Client: My target is a GED domain-containing protein. The site is a helical surface mixing charged and nonpolar side chains.

The target sequence is MKFSDEEIRNILELKEEITEKIVKCQEQIEKLEKSLSAVDTILKQSSFTKASEIISNSSDTKKEANRVSIPITKNSDGTIIANAFVSDDKVSIILEENVILSSETPPLKTFFIERIIGEMKKKDGQEVQSGKIGRDDVIDCVINNSGSAIREIIIKNYRQKERVDEIINTATWSLTRMIENSE

My starting minibinder, 92 residues long, is SEKLRTEYIYRVFDKVLKEAAKAKSSGEAFFLRKRLMRYVQIKAKAEPEIAARVLAALERKYPDNKNAWNAILPVLLSNDKEFERLFREAAQ

Here is the predicted structure of the unmutated complex.
Amino acid sequence: MKFSDEEIRNILELKEEITEKIVKCQEQIEKLEKSLSAVDTILKQSSFTKASEIISNSSDTKKEANRVSIPITKNSDGTIIANAFVSDDKVSIILEENVILSSETPPLKTFFIERIIGEMKKKDGQEVQSGKIGRDDVIDCVINNSGSAIREIIIKNYRQKERVDEIINTATWSLTRMIENSE
Amino acid sequence: SEKLRTEYIYRVFDKVLKEAAKAKSSGEAFFLRKRLMRYVQIKAKAEPEIAARVLAALERKYPDNKNAWNAILPVLLSNDKEFERLFREAAQ
């Protein structure tokens, strides 16, 4: 005897449940593959220093070579919320599409922009006054939005490799705090 | 039966298309369009004729959804020549 219409409907419901699970897995695989690619880029471009562990978010994180990609993750579950891309003259922090944050939300403006970047600008200003660098060489931070939501944060003219680690660590703390406070 | 398989494929594609059209942000819309592409790719491997007919029917049903179709169709059709042929036949 062949399957009844009811049995066929039950089999089709099971097929769709399995398909949905496959789609959800594919989404997670893509997320993990992006994370792995970022880690591999860091390892390939660094001979002695790497982002050793995600748990190290203090200022004692060693500097890395130019043009590295570093995932920024939530402390609570390791979910990637942004990626940092380092080149010779800038750091670009690109938020994941599902992260909805305003540039007006503390601690981004008051801590990261005004205190951390602000202190670096102050030091650069002193070097301009002493003639060591030009005004165009001063560190600057640009925030690009899509609508009201931050899409990327660009830090230009970091000038020193030591600054890259501080920028990434403090941006990580700021973005993570904003997300955890809004949950 | 082919009727039931068509019904179930139509249901899932239509549901994700409606969700993408109601998205509140560009990020949500992008995510849901990728989700639809994943569903279409799975169904195109298993049931290419049915998947092509269903996708063509939904394009005709939602002609104002140009951003979704322009983002989805080039990727889906360029990756599978037989599916492209079936889709273009169904869309005529």
């Amino acid at each position: 005897m062949k399957f009844s219409d009811e049995e066929i409907r039950n089999i089709l419901e099971l097929k769709e449940e399995i398909t949905e699970k496959i789609v959800k897995c594919q989404e997670q695989i893509e997320k993990l593959e992006k994370s792995l690619s970022a880690v591999d880029t860091i390892l390939k471009q660094s001979s002695f220093t790497k982002a050793s562990e995600i748990i190290s978010n203090s200022s004692d994180t060693k500097k890395e070579a130019n043009r590295v990609s570093i995932p920024i993750t939530k402390n609570s579950d390791g979910t990637i919320i942004a990626n940092a891309f380092v080149s010779d003259d800038k750091v670009s922090i690109i938020l994941e599409e599902n992260v909805i944050l305003s540039s007006e939300t503390p601690p981004l403006k008051t801590f990261f922009i005004e205190r951390i970047i602000g202190e670096m600008k102050k030091k650069d200003g002193q070097e301009v006054q002493s003639g060591k660098i030009g005004r165009d060489d001063v560190i600057d931070c640009v925030i690009n939005n899509s609508g009201s939501a931050i899409r990327e944060i660009i830090i230009k003219n970091y000038r020193q490799k030591e600054r890259v680690d501080e920028i990434i660590n403090t941006a990580t703390w700021s973005l993570t705090r904003m997300i955890e406070n809004s949950e | 039966s082919e009727k039931l398989r068509t019904e179930y494929i139509y249901r899932v594609f239509d549901k994700v298309l409606k969700e993408a059209a109601k998205a509140k942000s560009s990020g949500e819309a992008f995510f849901l369009r990728k989700r639809l592409m994943r569903y279409v790719q799975i169904k195109a491997k298993a049931e290419p004729e049915i998947a092509a007919r269903v996708l063509a029917a939904l394009e005709r049903k939602y002609p104002d959804n140009k951003n979704a179709w322009n983002a989805i169709l080039p990727v889906l059709l360029s990756n599978d020549k037989e599916f492209e042929r079936l889709f273009r036949e169904a869309a005529q």

Consultant: Every structure and outcome I describe is a computational model's view of the interface, not a laboratory measurement. Each variant is compared with the template, meaning the best design so far.

Client: In binder helix 4, W69, L73 and P74 make no lasting contact with the target. Do W69→Q, L73→F and P74→F together improve predicted binding?

Consultant: Yes, greatly, and this becomes the template. F73 rests against target T110, F111 and R115, and F74 against F111 and W173, while Q69 only grazes R115. Binder E7, S26 and F30 also gain contacts. Covering the target's aromatic patch probably helps, though no single mutation can take the credit.

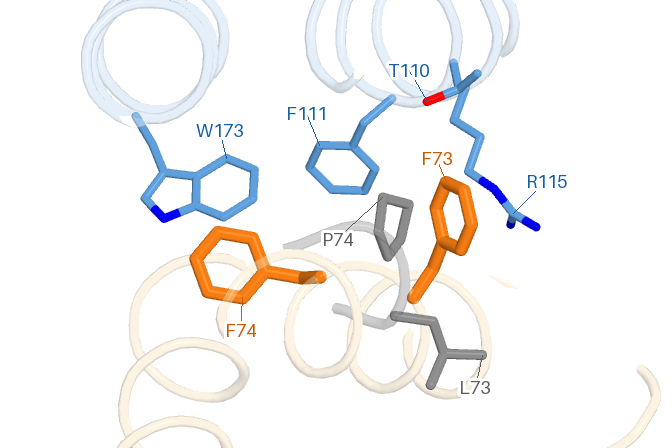
L73→F and P74→F near target T110, F111, R115 and W173, with the old binder laid onto the new pose, old side chains gray, new ones orange and target residues blue. Dashes in these pictures mark polar contacts in a single prediction; the text goes by what most predictions agree on, which may be fewer bonds.

Client: R5 in binder helix 1 only brushes target L12. Does R5→I push predicted affinity up or down?

Consultant: Down, sharply. The model can no longer place the binder reliably. Such a light contact doesn't explain so large a loss.

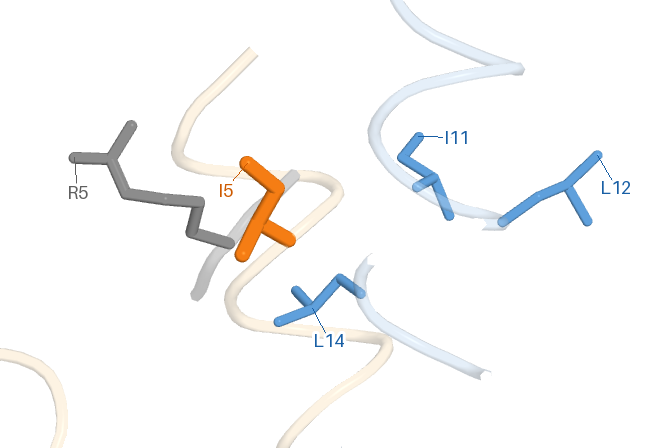
R5→I beside target I11, L12 and L14.

Client: Besides that R5 contact, binder R11 forms a salt bridge with target E13, and S26 in helix 2 meets target E166. Would R5→W, R11→Y and S26→K leave modelled binding unaffected?

Consultant: No, it drops steeply, and no dependable pose emerges. Losing a charge pair and adding bulk could both hurt, but their effects can't be separated here.

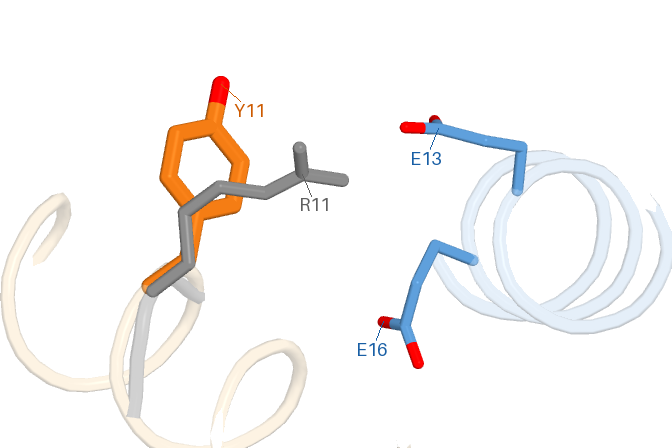
R11→Y near target E13 and E16, overlaid on the template's pose.

Client: F30 in binder helix 2 lies against target N169. Is the effect of F30→R on computed affinity positive, negative or null?

Consultant: Strongly negative. R30 finds no stable partner and the binder shifts, losing contacts with target E166, E119 and T110. A flexible, charged chain seems a poor substitute for a flat ring against this helix.

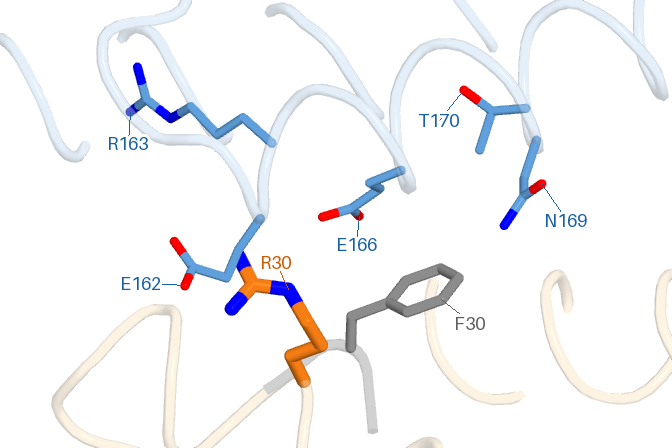
F30→R with target E162, R163, E166, N169 and T170.

Client: Its neighbor F31 leans on target E27. Does F31→V make a better binder in the predictions?

Consultant: No, it's about the same, so the template keeps F31. Valine loses that contact, while binder R33 and K66 pick up target F111 and E119, respectively. This ring appears dispensable, perhaps because it gains little from lying against a glutamate.

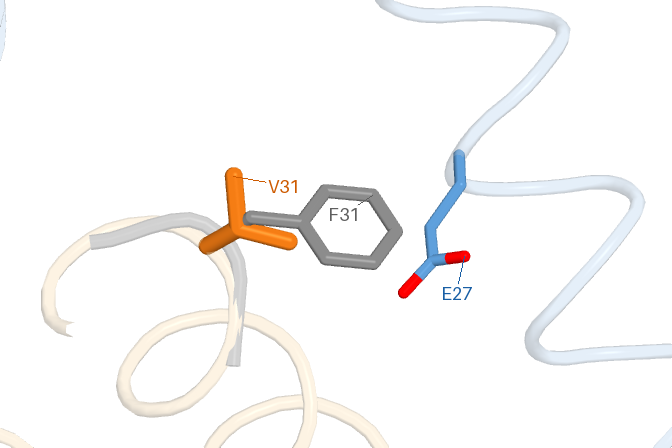
F31→V beside target E27.

Client: Binder Y8, in helix 1, contacts target L12, E13 and E16, hydrogen bonding to E13. In helix 2, F30 meets target N169, and R38 lies along V23, Q26 and E27 while pairing with E30. Which way do Y8→Q, F30→Y and R38→L move expected affinity?

Consultant: Far down, leaving the binder's placement uncertain. Y8 and R38 each combine packing with a polar bond, so their loss is a plausible cause, though neither is tested alone.

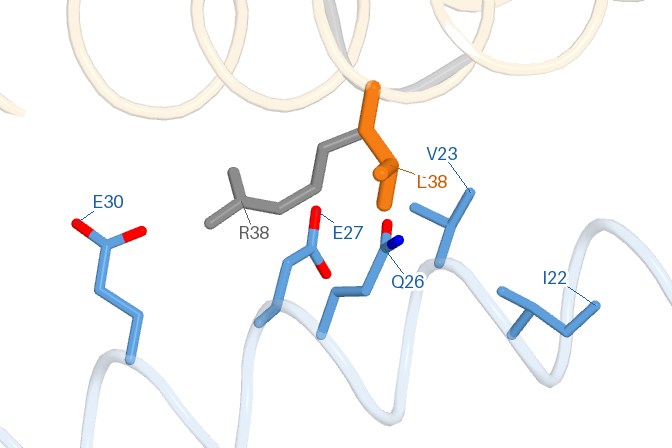
R38→L near target V23, Q26, E27 and E30, overlaid on the template's pose.

Client: Binder V12, a turn along from Y8, just grazes target E16. Is predicted binding unaffected by V12→N with Y8→K and F30→T, which replace the rings at target L12 and N169?

Consultant: No, it falls heavily, with no convincing bound arrangement. Removing aromatic packing from two helices at once may be responsible, although V12→N could contribute too.

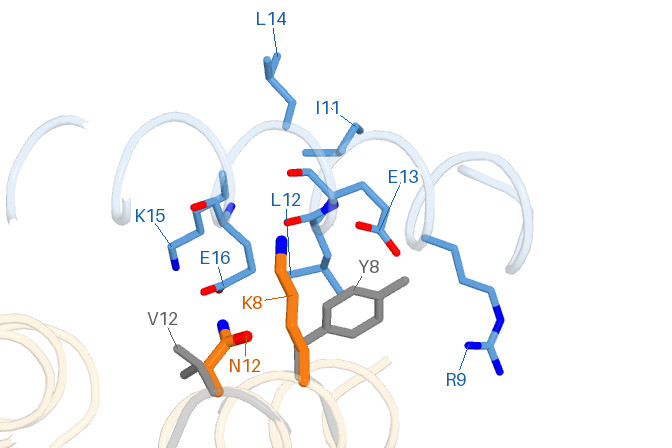
Y8→K and V12→N near target R9, L12, E13 and E16, overlaid on the template's pose.

Client: Binder F74 sits against target F111 and W173. Is the computed effect of F74→Y positive, negative or null?

Consultant: Essentially null, and F74 stays. Tyrosine touches the same two residues, suggesting that the ring matters and the hydroxyl is tolerated. Target E119 trades its hydrogen bond with binder N70 for a salt bridge with K66.

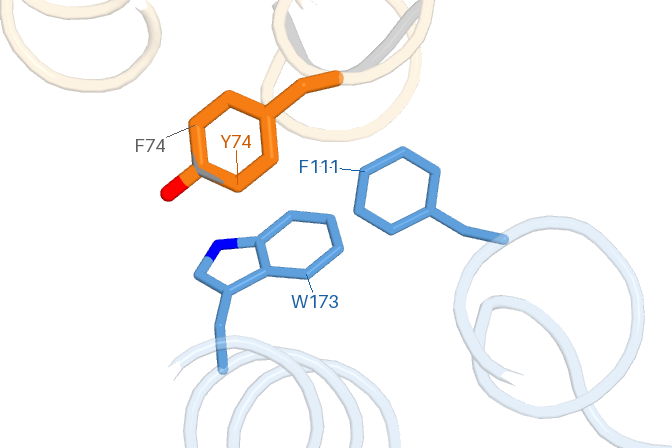
F74→Y with target F111 and W173.

Client: In binder helix 1, L4 contacts target I8 and R9, and E7 pairs with R9. In helix 2, R35 pairs with target E27 but sits near the like-charged K24. Do L4→H, E7→D and R35→N improve modelled binding?

Consultant: No, they make it much worse, and the model settles on no trustworthy pose. Histidine is more polar than leucine, and the shorter D7 and N35 may fall short of their partners. Any of these could matter.

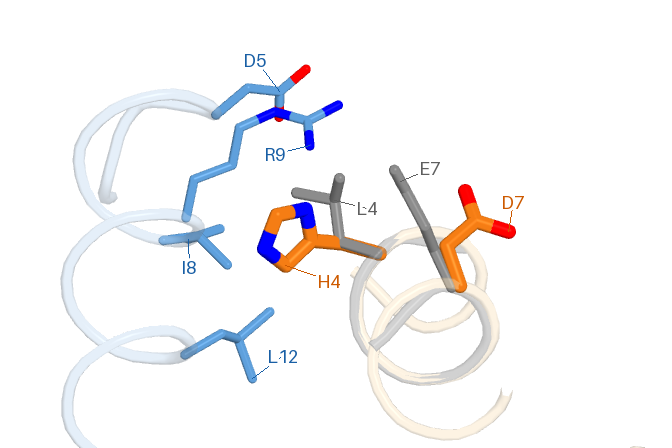
L4→H and E7→D near target D5, I8, R9 and L12, overlaid on the template's pose.

Client: Binder Y39, in helix 2, covers target T19, E20 and V23. N70, in helix 4, hydrogen bonds to target R115 and E119, while the binder's loop residue D80 has no regular partner. Do Y39→N, N70→I and D80→N raise or lower predicted affinity?

Consultant: They lower it greatly, with no reliable docking. Asparagine probably cannot cover the surface that tyrosine does, but the other mutations may share the blame.

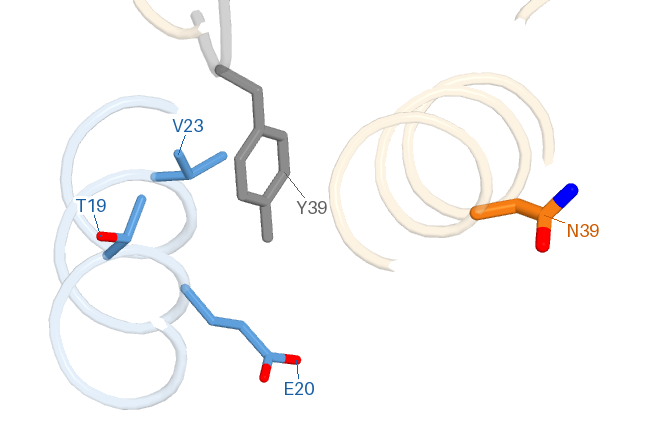
Y39→N near target T19, E20 and V23, overlaid on the template's pose.

Client: Given those hydrogen bonds to target R115 and E119, would N70→D alone leave expected binding unaffected?

Consultant: Yes, essentially, and the template keeps N70. Aspartate holds no persistent contact, so those bonds seem to add little, as is common for polar groups that water can satisfy instead.

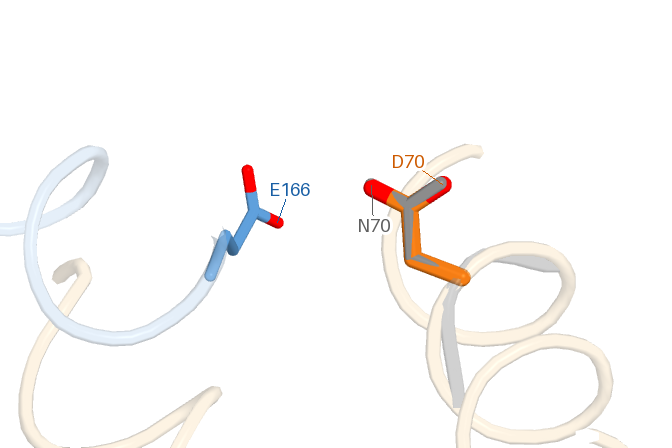
N70→D with target E166, the old binder laid onto the new pose.

Client: Back to binder L4, against target I8 and R9. What effect does L4→R have on computed affinity?

Consultant: A large negative one, with no well-defined pose. Leucine likely supplies nonpolar packing against I8, whereas arginine would bring positive charge close to R9. That also fits the loss in the variant containing L4→H.

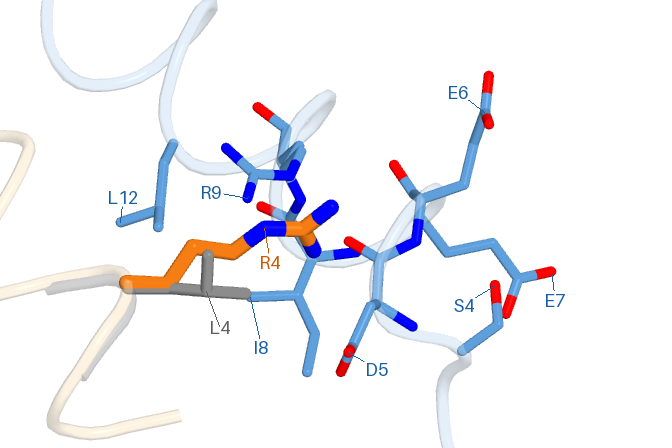
L4→R near target D5, I8, R9 and L12, overlaid on the template's pose.

Client: Does F30→Y alone, at the binder's contact with target N169, improve predicted binding?

Consultant: No, it's hardly different, so F30 stays. Tyrosine preserves the packing and adds a hydrogen bond to the backbone of N169, without evident benefit. Set beside arginine, this suggests a preference for a ring. It also points toward Y8→Q or R38→L as the trouble in the earlier combination.

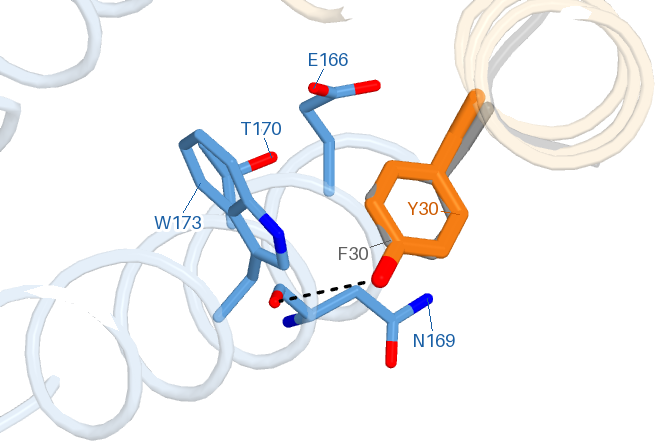
F30→Y with target E166, N169, T170 and W173.

Client: And F74→D, replacing the binder's ring against target F111 and W173: does modelled affinity go up or down?

Consultant: Down, a long way, and the binder has no assured position. Phenylalanine and tyrosine both suit this patch, while a small, charged aspartate would presumably give up water and get little packing in return.

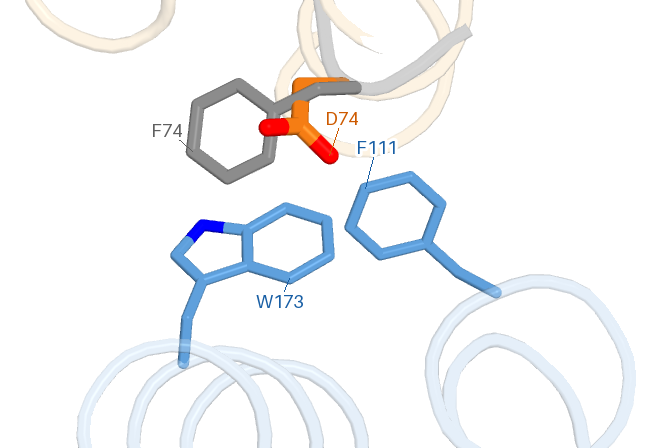
F74→D near target F111 and W173, overlaid on the template's pose.

Client: K43 in binder helix 2 forms a salt bridge with target E16, close to target K15. Is it true that K43→Y leaves predicted binding unaffected?

Consultant: No, it rises, and this variant becomes the template. Y43 lies against target K15 and T19. In binder helix 1, R11 switches from target E13 to E16, while Y8 gains packing with R9 and V12 with E16. Relieving the repulsion between lysines and adding a broad ring apparently outweigh the lost salt bridge.

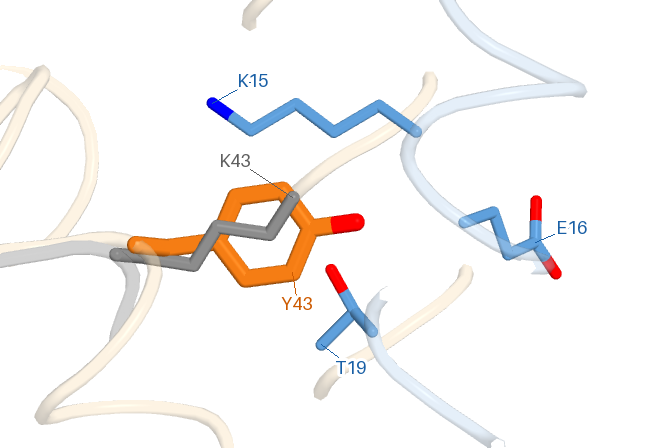
K43→Y with target K15, E16 and T19.

Client: A29 in binder helix 2 has no consistent contact with the target. Is the expected effect of A29→V on affinity positive, negative or null?

Consultant: Positive, and V29 joins the template. Valine has no consistent contact either, so the interface doesn't explain the gain. Better packing within the binder is possible, but that is a guess.

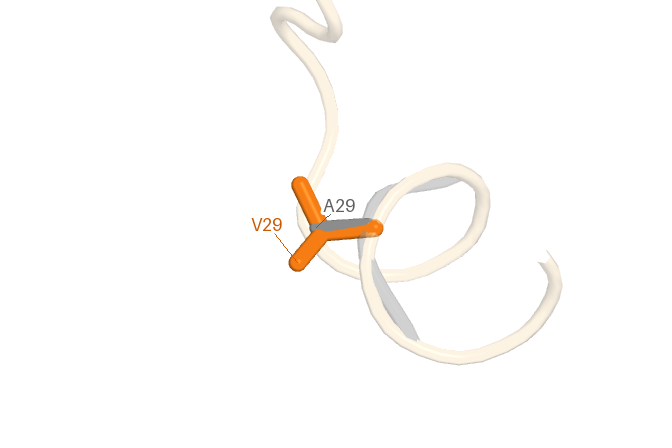
A29→V, with no target residue near enough to draw.

Client: Binder F31 and R35 both engage target E27, and F74 meets target F111 and W173. Do F31→Y, R35→T and F74→L give a better predicted binder?

Consultant: No, a far worse one. Y31 adds a hydrogen bond to target E27 and L74 still reaches both aromatics, but T35 loses the salt bridge and only skims target V23. Binder R5, S26 and F30 lose packing too, although R38 and E84 gain contacts. The missing charge at 35 or ring at 74 may be the cause; touching the same partners need not mean fitting them equally well.

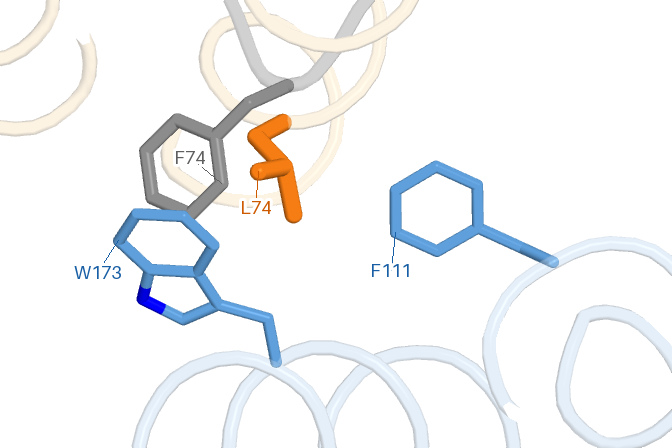
F74→L with target F111 and W173.

Client: Binder K24, in a loop, makes only glancing contact with target E162. Would K24→Y leave computed binding unaffected?

Consultant: Yes, essentially, so it isn't carried forward. Tyrosine finds no lasting partner, and the position is probably too peripheral for a ring to help.

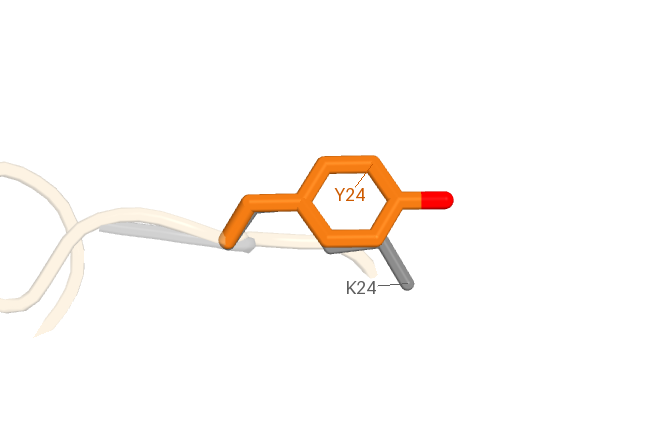
K24→Y, with no target residue near enough to draw.

Client: Which design comes out best overall?

Consultant: The one carrying A29→V, K43→Y, W69→Q, L73→F and P74→F. It is predicted to bind far better than the start, and its interface is modelled with confidence.

Its sequence is SEKLRTEYIYRVFDKVLKEAAKAKSSGEVFFLRKRLMRYVQIYAKAEPEIAARVLAALERKYPDNKNAQNAIFFVLLSNDKEFERLFREAAQ

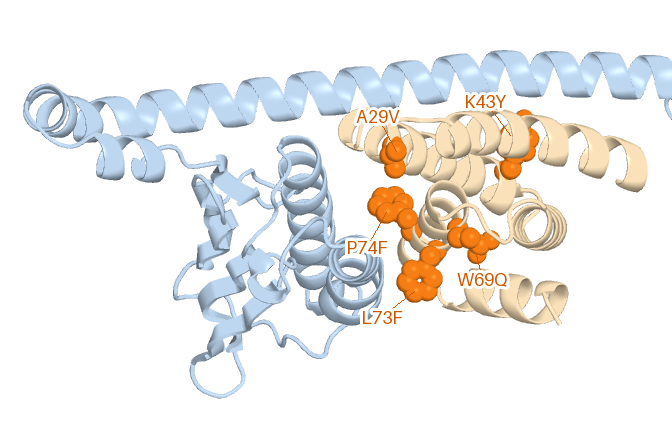
The whole final complex, with the target pale blue, the binder pale orange and side chains that differ from the start as orange spheres.

Client: So what does this target want from a binder?

Consultant: The predictions favor nonpolar and aromatic packing from three helices, bordered by complementary charges. In binder helix 1, that means a nonpolar L4 against target I8, with R5 retained beside target L12. Y8 and the salt bridges from R11 to target E13 and E16 look useful too, though that evidence comes from combined mutations.

In helix 2, they favor phenylalanine or tyrosine at 30 against target N169, tyrosine at 43 against K15 and T19, and valine over alanine at 29. Less certainly, binder Y39 should cover target T19 and V23, while R35 and R38 pair with target E27 and E30. In helix 4, they favor rings at 73 and 74 over the target's F111 and W173 patch, with phenylalanine or tyrosine serving at 74.

They argue against charge at binder positions 4, 30 and 74, isoleucine at 5, and lysine beside target K15. Binder positions 24, 31 and 70 tolerate the single mutations tried, and an extra hydrogen bond alone is no reason to expect tighter binding.